# Fitting a nanobody to a PadR family regulator

The site on this PadR family transcriptional regulator from Cytophagales poses a problem of mixed chemistry. Its helices expose hydrophobic side chains among acidic ones, and its loops carry both positive and negative charges. A binder has to cover greasy surface while accommodating the charged groups beside it.

Target sequence: MSLHLGVLEEIILIILLSKEETYGFDIAVEYESQFNQTISLPAIHVVLKRLEKKDLVSTRMGEPTQERGGKRKRLYKATSKGYEAARTLQEKRTELWKGVPSFNVAAQ

Starting binder, a 116-residue nanobody (VHH): QVQLQESGGGLVQAGGSLRLSCVASGRAEGLYGRVWFRQAPGKERKFVAAIGDDYTVYAESVKGRFTISRDNAKNTVHLQMNSLKPEDTAVYYCHSYSDSDYDEYWGKGTQVTVSS

All structures here are modelled and all binding effects are computed from them, with nothing measured. Residues are numbered sequentially along each chain, without an antibody numbering scheme. Each trial alters the baseline, meaning the best design so far.

## 1. Y102F

It seems from the prediction that the Y102F variant binds about as strongly as the baseline. The binder's Tyr102, in CDR3, lies against target Pro42 and His45, and phenylalanine keeps both contacts, suggesting that the hydroxyl contributes little. Elsewhere, binder Phe47 loses touch with target Val29. The baseline is unchanged.

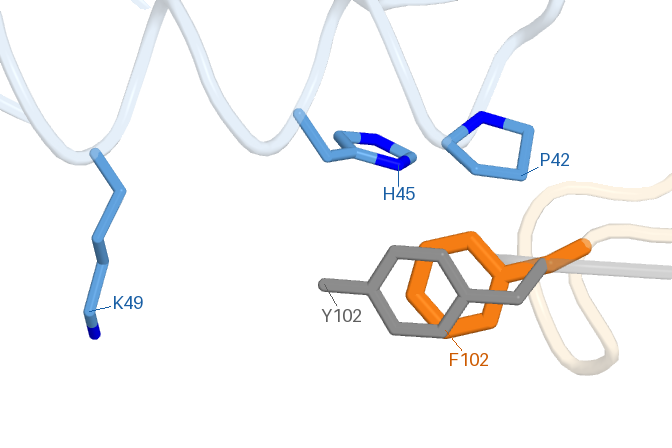
Y102F near target Pro42, His45 and Lys49, with the old side chain in gray, the new one in orange and target residues in blue. These views use one predicted model apiece and draw its polar contacts as dashes; the text follows the consensus of the predictions, so the two can differ.

## 2. Y102I

The modelled complex with the Y102I variant holds together less tightly than the baseline. Isoleucine replaces the flat ring against target Pro42 and His45 with a branched aliphatic group. It cannot be placed reliably, so the contacts offer no explanation. Tyr102 stays.

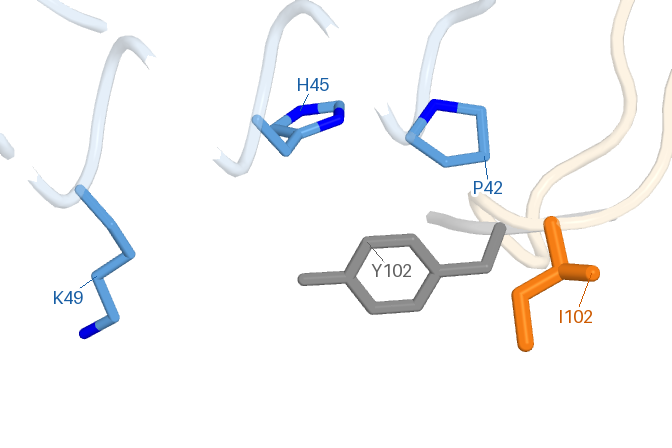
Y102I with target Pro42, His45 and Lys49.

## 3. Y97K

Y97K, compared with the baseline, is predicted to enhance affinity. The binder's Tyr97, in CDR3, rests on target Phe25 and Leu41 and hydrogen-bonds to the backbone of target Ile39. Lysine preserves all of this, reaches target Ala28 and forms a salt bridge with target Glu32. Binder Tyr55 also gains contact with target Phe25.

Lysine probably suits this spot because its methylene chain can lie along hydrophobic surface while its amine meets the acid. Y97K enters the baseline.

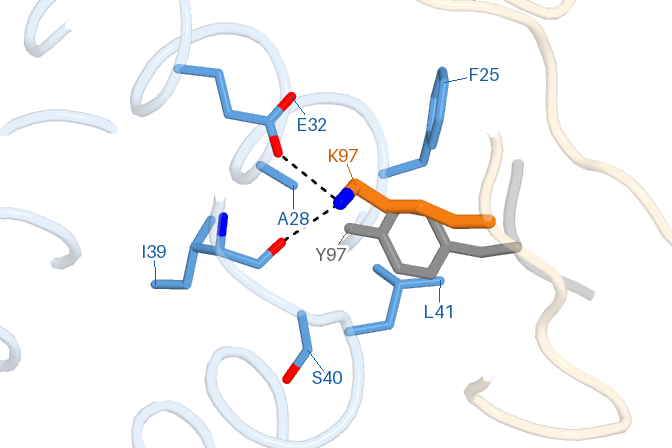
Y97K among target Phe25, Ala28, Glu32, Ile39 and Leu41.

## 4. Y102D

With Y102D, the binder is expected to bind about as tightly as before. In the current baseline, binder Tyr102 touches target Leu41, Pro42 and His45, whereas aspartate keeps only Pro42. Since a small, charged residue serves equally well, the ring's wider packing appears dispensable. The substitution is not kept.

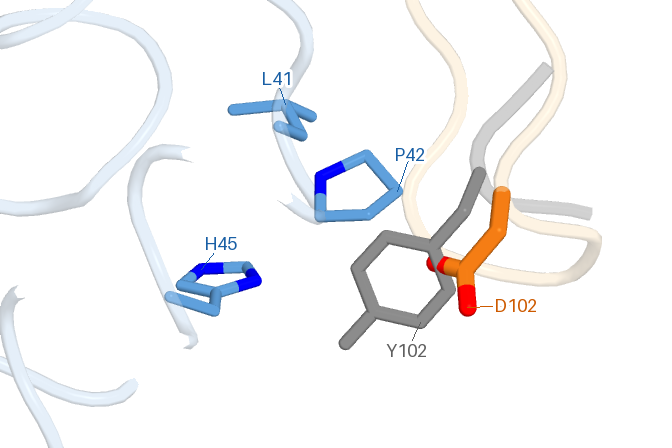
Y102D beside target Leu41, Pro42 and His45.

## 5. Y32A

Taken on its own, Y32A appears binding-neutral in the model. The binder's Tyr32, in CDR1, spans target Tyr23, Phe25, Leu41 and Arg68, and alanine retains only Phe25. Meanwhile, binder Asp53 gains a backbone hydrogen bond with target Tyr23 and a salt bridge with target Arg68, which may offset the missing ring. The baseline stands.

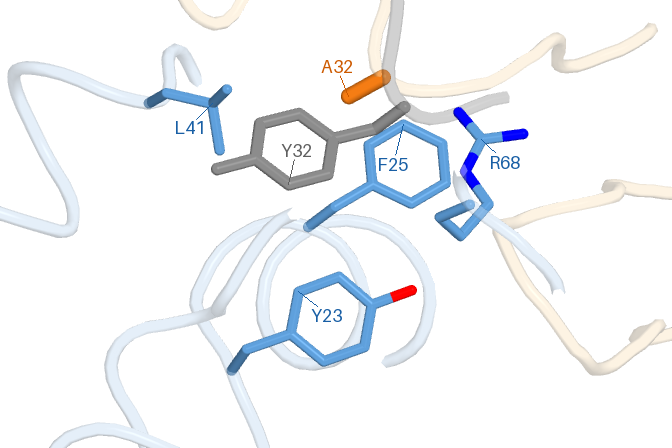
Y32A with target Tyr23, Phe25, Leu41 and Arg68.

## 6. K97R

The K97R variant seems, by prediction, to bind less strongly than the baseline. Arginine keeps the salt bridge to target Glu32, the hydrogen bond to the Ile39 backbone and the packing against Phe25 and Leu41. It loses target Ala28, however, and binder Tyr55 comes away from target Phe25. Positive charge alone is apparently not enough, and the broad guanidinium may fit less well than lysine's compact amine. Lys97 stays.

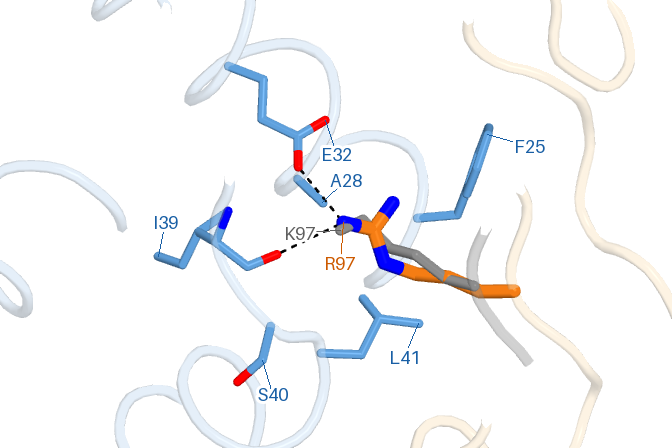
K97R among target Phe25, Ala28, Glu32, Ile39 and Leu41.

## 7. K97N

The complex with the K97N variant is computed to be far weaker than the baseline. The model gives asparagine no dependable position, so its contacts are unknown. Being short and neutral, it would presumably supply neither lysine's packing along target Phe25, Ala28 and Leu41 nor its charge pairing with target Glu32. The variant is dropped.

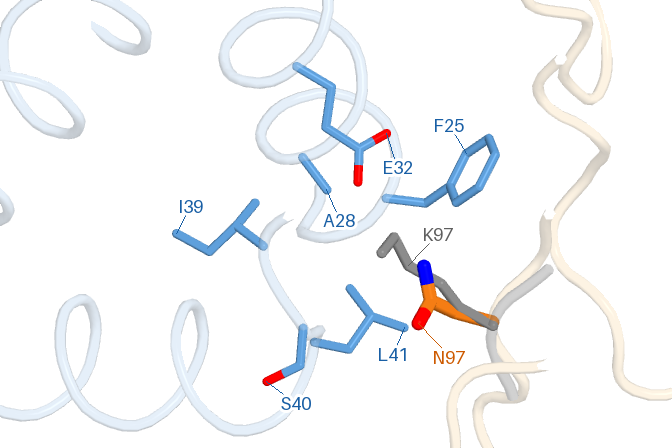
K97N with target Phe25, Ala28, Glu32, Ile39 and Leu41.

## 8. Y32F

Y32F is predicted to roughly preserve the baseline's affinity. Phenylalanine covers target Tyr23, Phe25, Leu41 and Arg68 as tyrosine does, and also touches Lys73, while binder Tyr55 loses target Phe25. The hydroxyl seems unimportant in this background. Tyr32 remains in the binder.

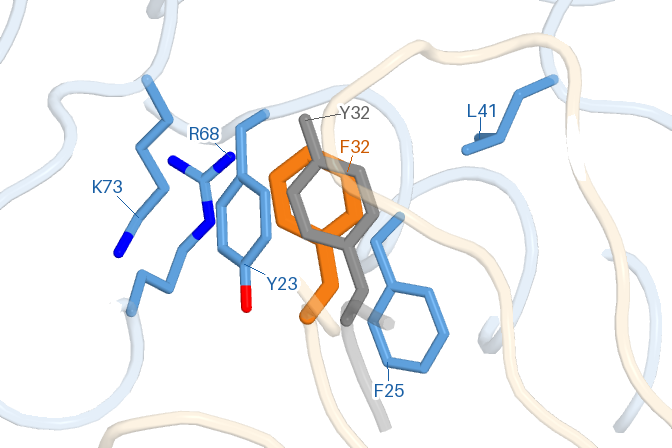
Y32F against target Tyr23, Phe25, Leu41, Arg68 and Lys73.

## 9. Y32H

With Y32H, binding is expected to be about as tight as the baseline's. The smaller, more polar ring stays on target Tyr23 and Phe25, leaves Leu41, and exchanges packing against Arg68 for a hydrogen bond to it. Alongside the alanine and phenylalanine results, this suggests a position with considerable latitude. Nothing is carried forward.

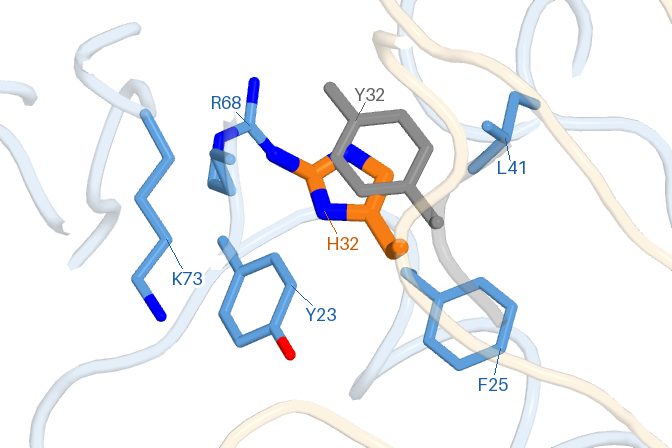
Y32H near target Tyr23, Phe25, Leu41 and Arg68.

## 10. Y32R and A50I

Taken together, Y32R and A50I appear to strongly disfavor binding in the model. Neither new residue has a trustworthy placement. Arginine would bring positive charge near target Arg68, and isoleucine would add bulk where the binder's Ala50, in CDR2, already meets target Val29. Repulsion and crowding are both plausible, but the trial cannot separate them. Both substitutions are discarded.

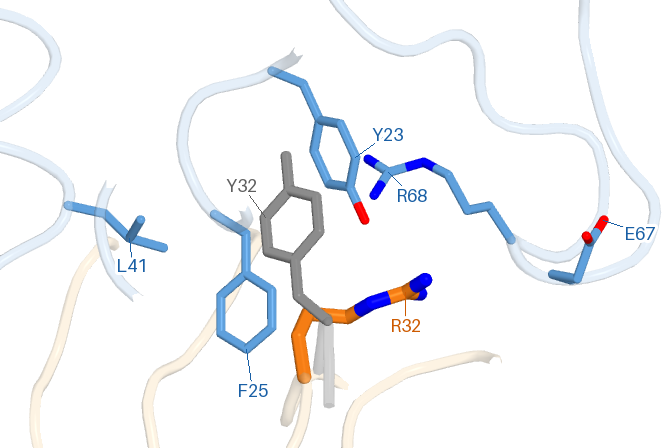
Y32R with target Tyr23, Phe25, Leu41, Glu67 and Arg68.

## 11. Y55L

It seems from the calculation that the Y55L variant binds more strongly than the baseline. The binder's Tyr55, in CDR2, lies against target Tyr23, Phe25 and Asp26, and leucine keeps Tyr23 and Asp26 without adding a partner. A smaller side chain may settle more easily here, but the contacts do not account for the gain. Y55L joins Y97K in the baseline.

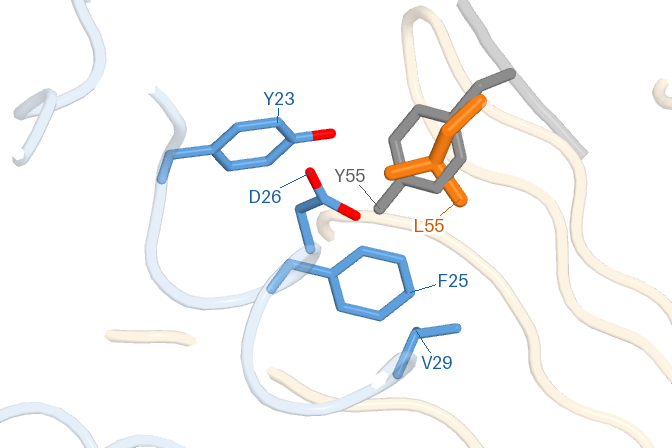
Y55L beside target Tyr23, Phe25, Asp26 and Val29.

## 12. D54T

The predicted complex with the D54T variant is about as tight as the baseline. The binder's Asp54, in CDR2, only grazes target Lys73, and threonine just brushes target Tyr23, consistent with a peripheral position. Elsewhere, binder Asp99 gains a salt bridge to target Lys73, while binder Tyr32 loses target Tyr23, Phe25 and Leu41. Asp54 is retained.

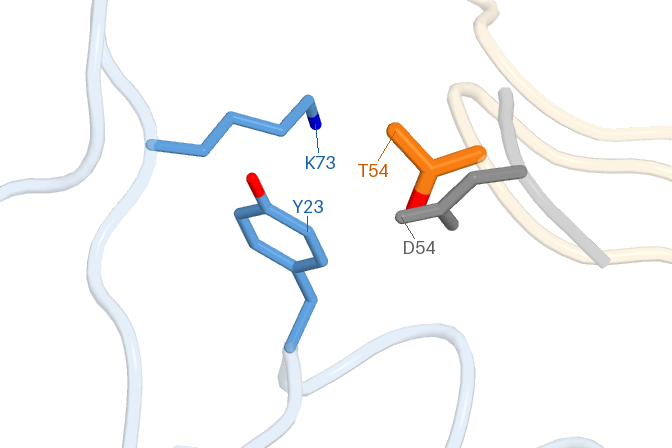
D54T near target Tyr23 and Lys73.

## 13. A50F and D53K

A50F with D53K, compared with the baseline, is predicted to reduce affinity sharply. The placement of both new CDR2 side chains is uncertain. Binder Asp53 sits against the like-charged target Glu67 but forms a salt bridge with target Lys73, so reversing its charge could relieve one repulsion and create another. Phenylalanine could also crowd target Val29. Both pairs that enlarge binder Ala50 fare badly, though neither isolates that change. The baseline holds.

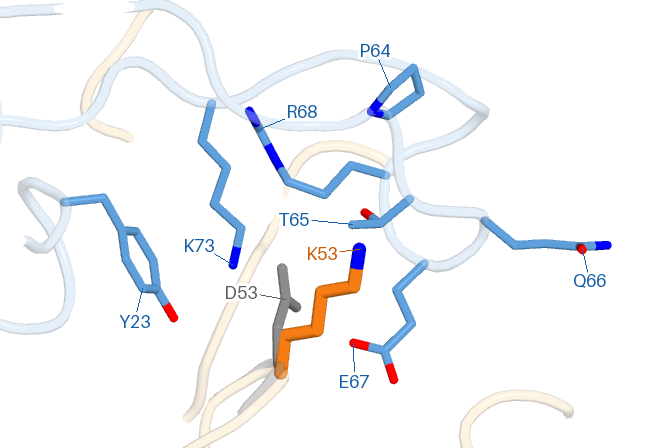
D53K, with the variant laid onto the earlier design's pose, near target Tyr23, Glu67, Arg68 and Lys73.

## 14. L55H and Y102I

With L55H and Y102I, the binder is expected to bind about as tightly as the baseline. Histidine gives up leucine's contact with target Tyr23 but stays against Asp26 and hydrogen-bonds to it. Isoleucine leaves target Pro42 and only skims Ser40. Binder Asp53 moves off target Glu67 and pairs with Arg68, while binder Asp54 pairs with target Lys73 but approaches Glu67. Binder Tyr32 loses target Tyr23.

The penalty predicted for Y102I in trial 2 may therefore depend on background, or be offset here. Neither substitution is adopted.

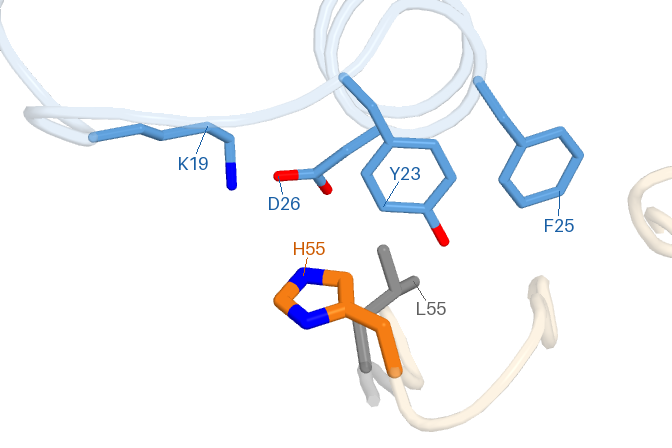
L55H with target Tyr23, Phe25 and Asp26.

## 15. Y32F and V35N

In combination, Y32F and V35N appear to disfavor binding in the prediction. Phenylalanine loses target Tyr23 and the hydrogen bond that binder Tyr32 makes to target Arg68 in this baseline. At CDR1 position 35, asparagine trades valine's hydrophobic contact with target Phe25 for a hydrogen bond to target Glu32. Binder Asp54 gains a salt bridge to target Lys73.

The earlier neutrality of Y32F points toward V35N as the cause, but the baseline has since changed, so the attribution is tentative. The pair is set aside.

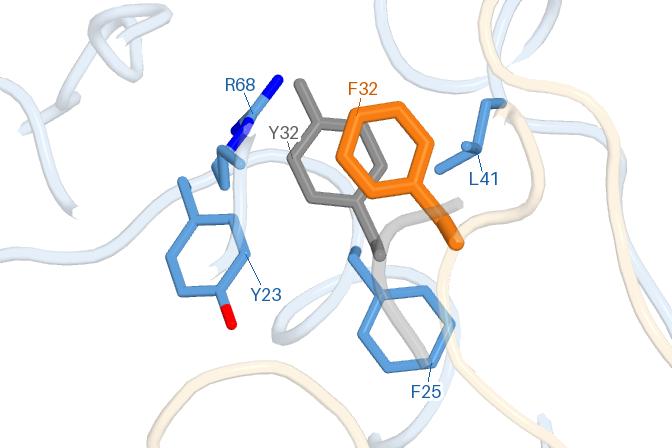
Y32F against target Tyr23, Phe25, Leu41 and Arg68.

## 16. K97A

The K97A variant seems, as modelled, to bind less strongly than the baseline. Alanine touches only target Leu41, losing Phe25, Ala28, the Glu32 salt bridge and the hydrogen bond to the Ile39 backbone. Binder Tyr32 also loses its hydrogen bond to target Arg68. New contacts from binder Leu55 to target Val29 and binder Tyr102 to target His45 apparently do not compensate. This supports a need for both reach and charge, and Lys97 stays.

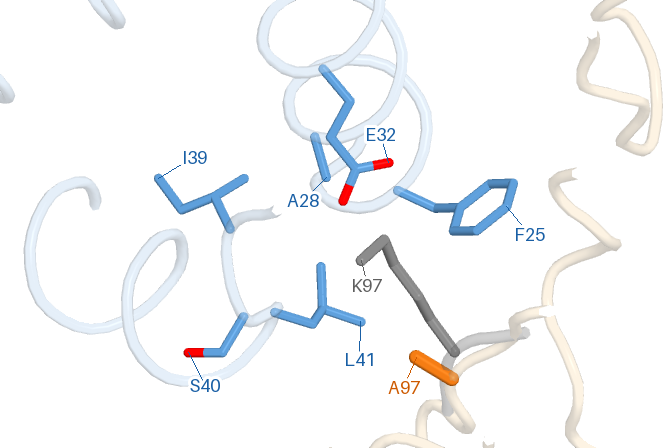
K97A among target Phe25, Ala28, Glu32, Ile39 and Leu41.

## 17. I51T and V57K

The complex with the variant carrying I51T and V57K is predicted to be tighter than the baseline. Both positions lie in CDR2. Residue 51 makes only marginal contact with target Phe25, as either isoleucine or threonine. Lys57 keeps valine's contact with target Val29, extends to Ser33 and forms a salt bridge with Glu30.

Elsewhere, binder Phe37 gains target Asn36, binder Asp53 switches its salt bridge from target Lys73 to Arg68, and binder Asp54 takes up Lys73. Binder Tyr32 loses target Tyr23, and binder Val35 loses target Phe25. The lysine is the likelier contributor, but neither substitution is tested alone. Both enter the baseline.

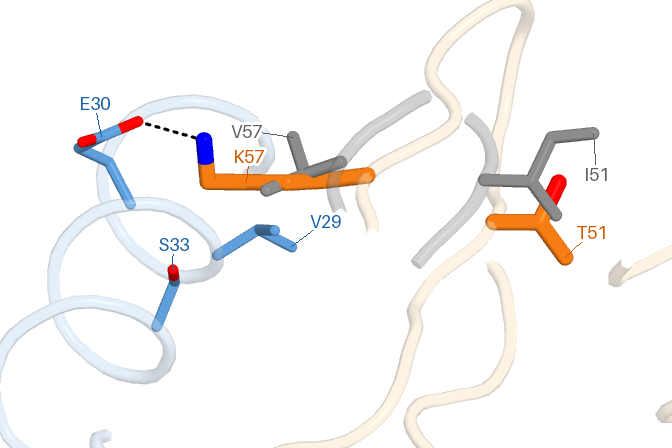
V57K and I51T with target Val29, Glu30 and Ser33.

## The resulting design

The best design overall carries I51T, Y55L, V57K and Y97K. It is predicted to bind far better than the starting nanobody, with moderate confidence in the modelled interface.

Final sequence: QVQLQESGGGLVQAGGSLRLSCVASGRAEGLYGRVWFRQAPGKERKFVAATGDDLTKYAESVKGRFTISRDNAKNTVHLQMNSLKPEDTAVYYCHSKSDSDYDEYWGKGTQVTVSS

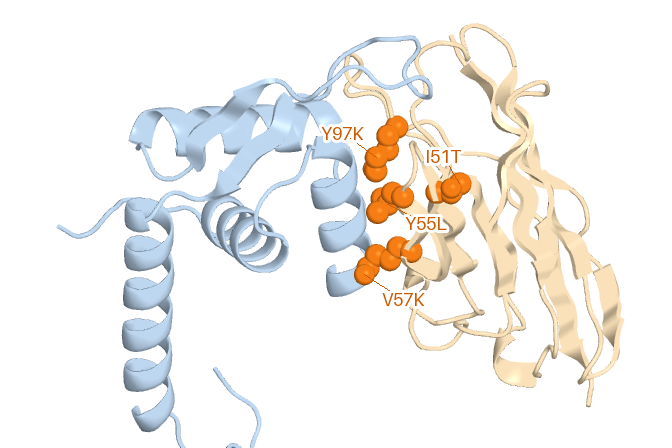
The whole final complex, with the target in pale blue, the binder in pale orange and the side chains that differ from the start as orange spheres.

## What this target wants from a binder

The predictions favor side chains that lie along the target's hydrophobic helical surface and end in a positive charge beside a glutamate. The clearest case is binder Lys97, which covers target Phe25 and Leu41, pairs with Glu32 and hydrogen-bonds to the Ile39 backbone. Tyrosine, arginine, alanine and especially asparagine all fare worse there. Binder Lys57 repeats the arrangement over target Val29 and Glu30, although its benefit is seen only together with Thr51. At binder position 55, leucine is favored over tyrosine and finally rests on target Phe25, Asp26 and Val29.

The binder's framework residues Phe37 and Phe47, never varied, cover the target surface from Val29 to Thr38. Binder Asp53, Asp54 and Asp99 supply negative charge to target Arg68 and Lys73, though Asp54 appears replaceable. Binder positions 32 and 102 accept several chemistries without a predicted gain.

The models argue against replacing Lys97, against enlarging Ala50 while making binder position 32 or 53 positive, and against combining V35N with Y32F. Isoleucine at binder position 102 also merits caution, since it is predicted to weaken binding when tried alone.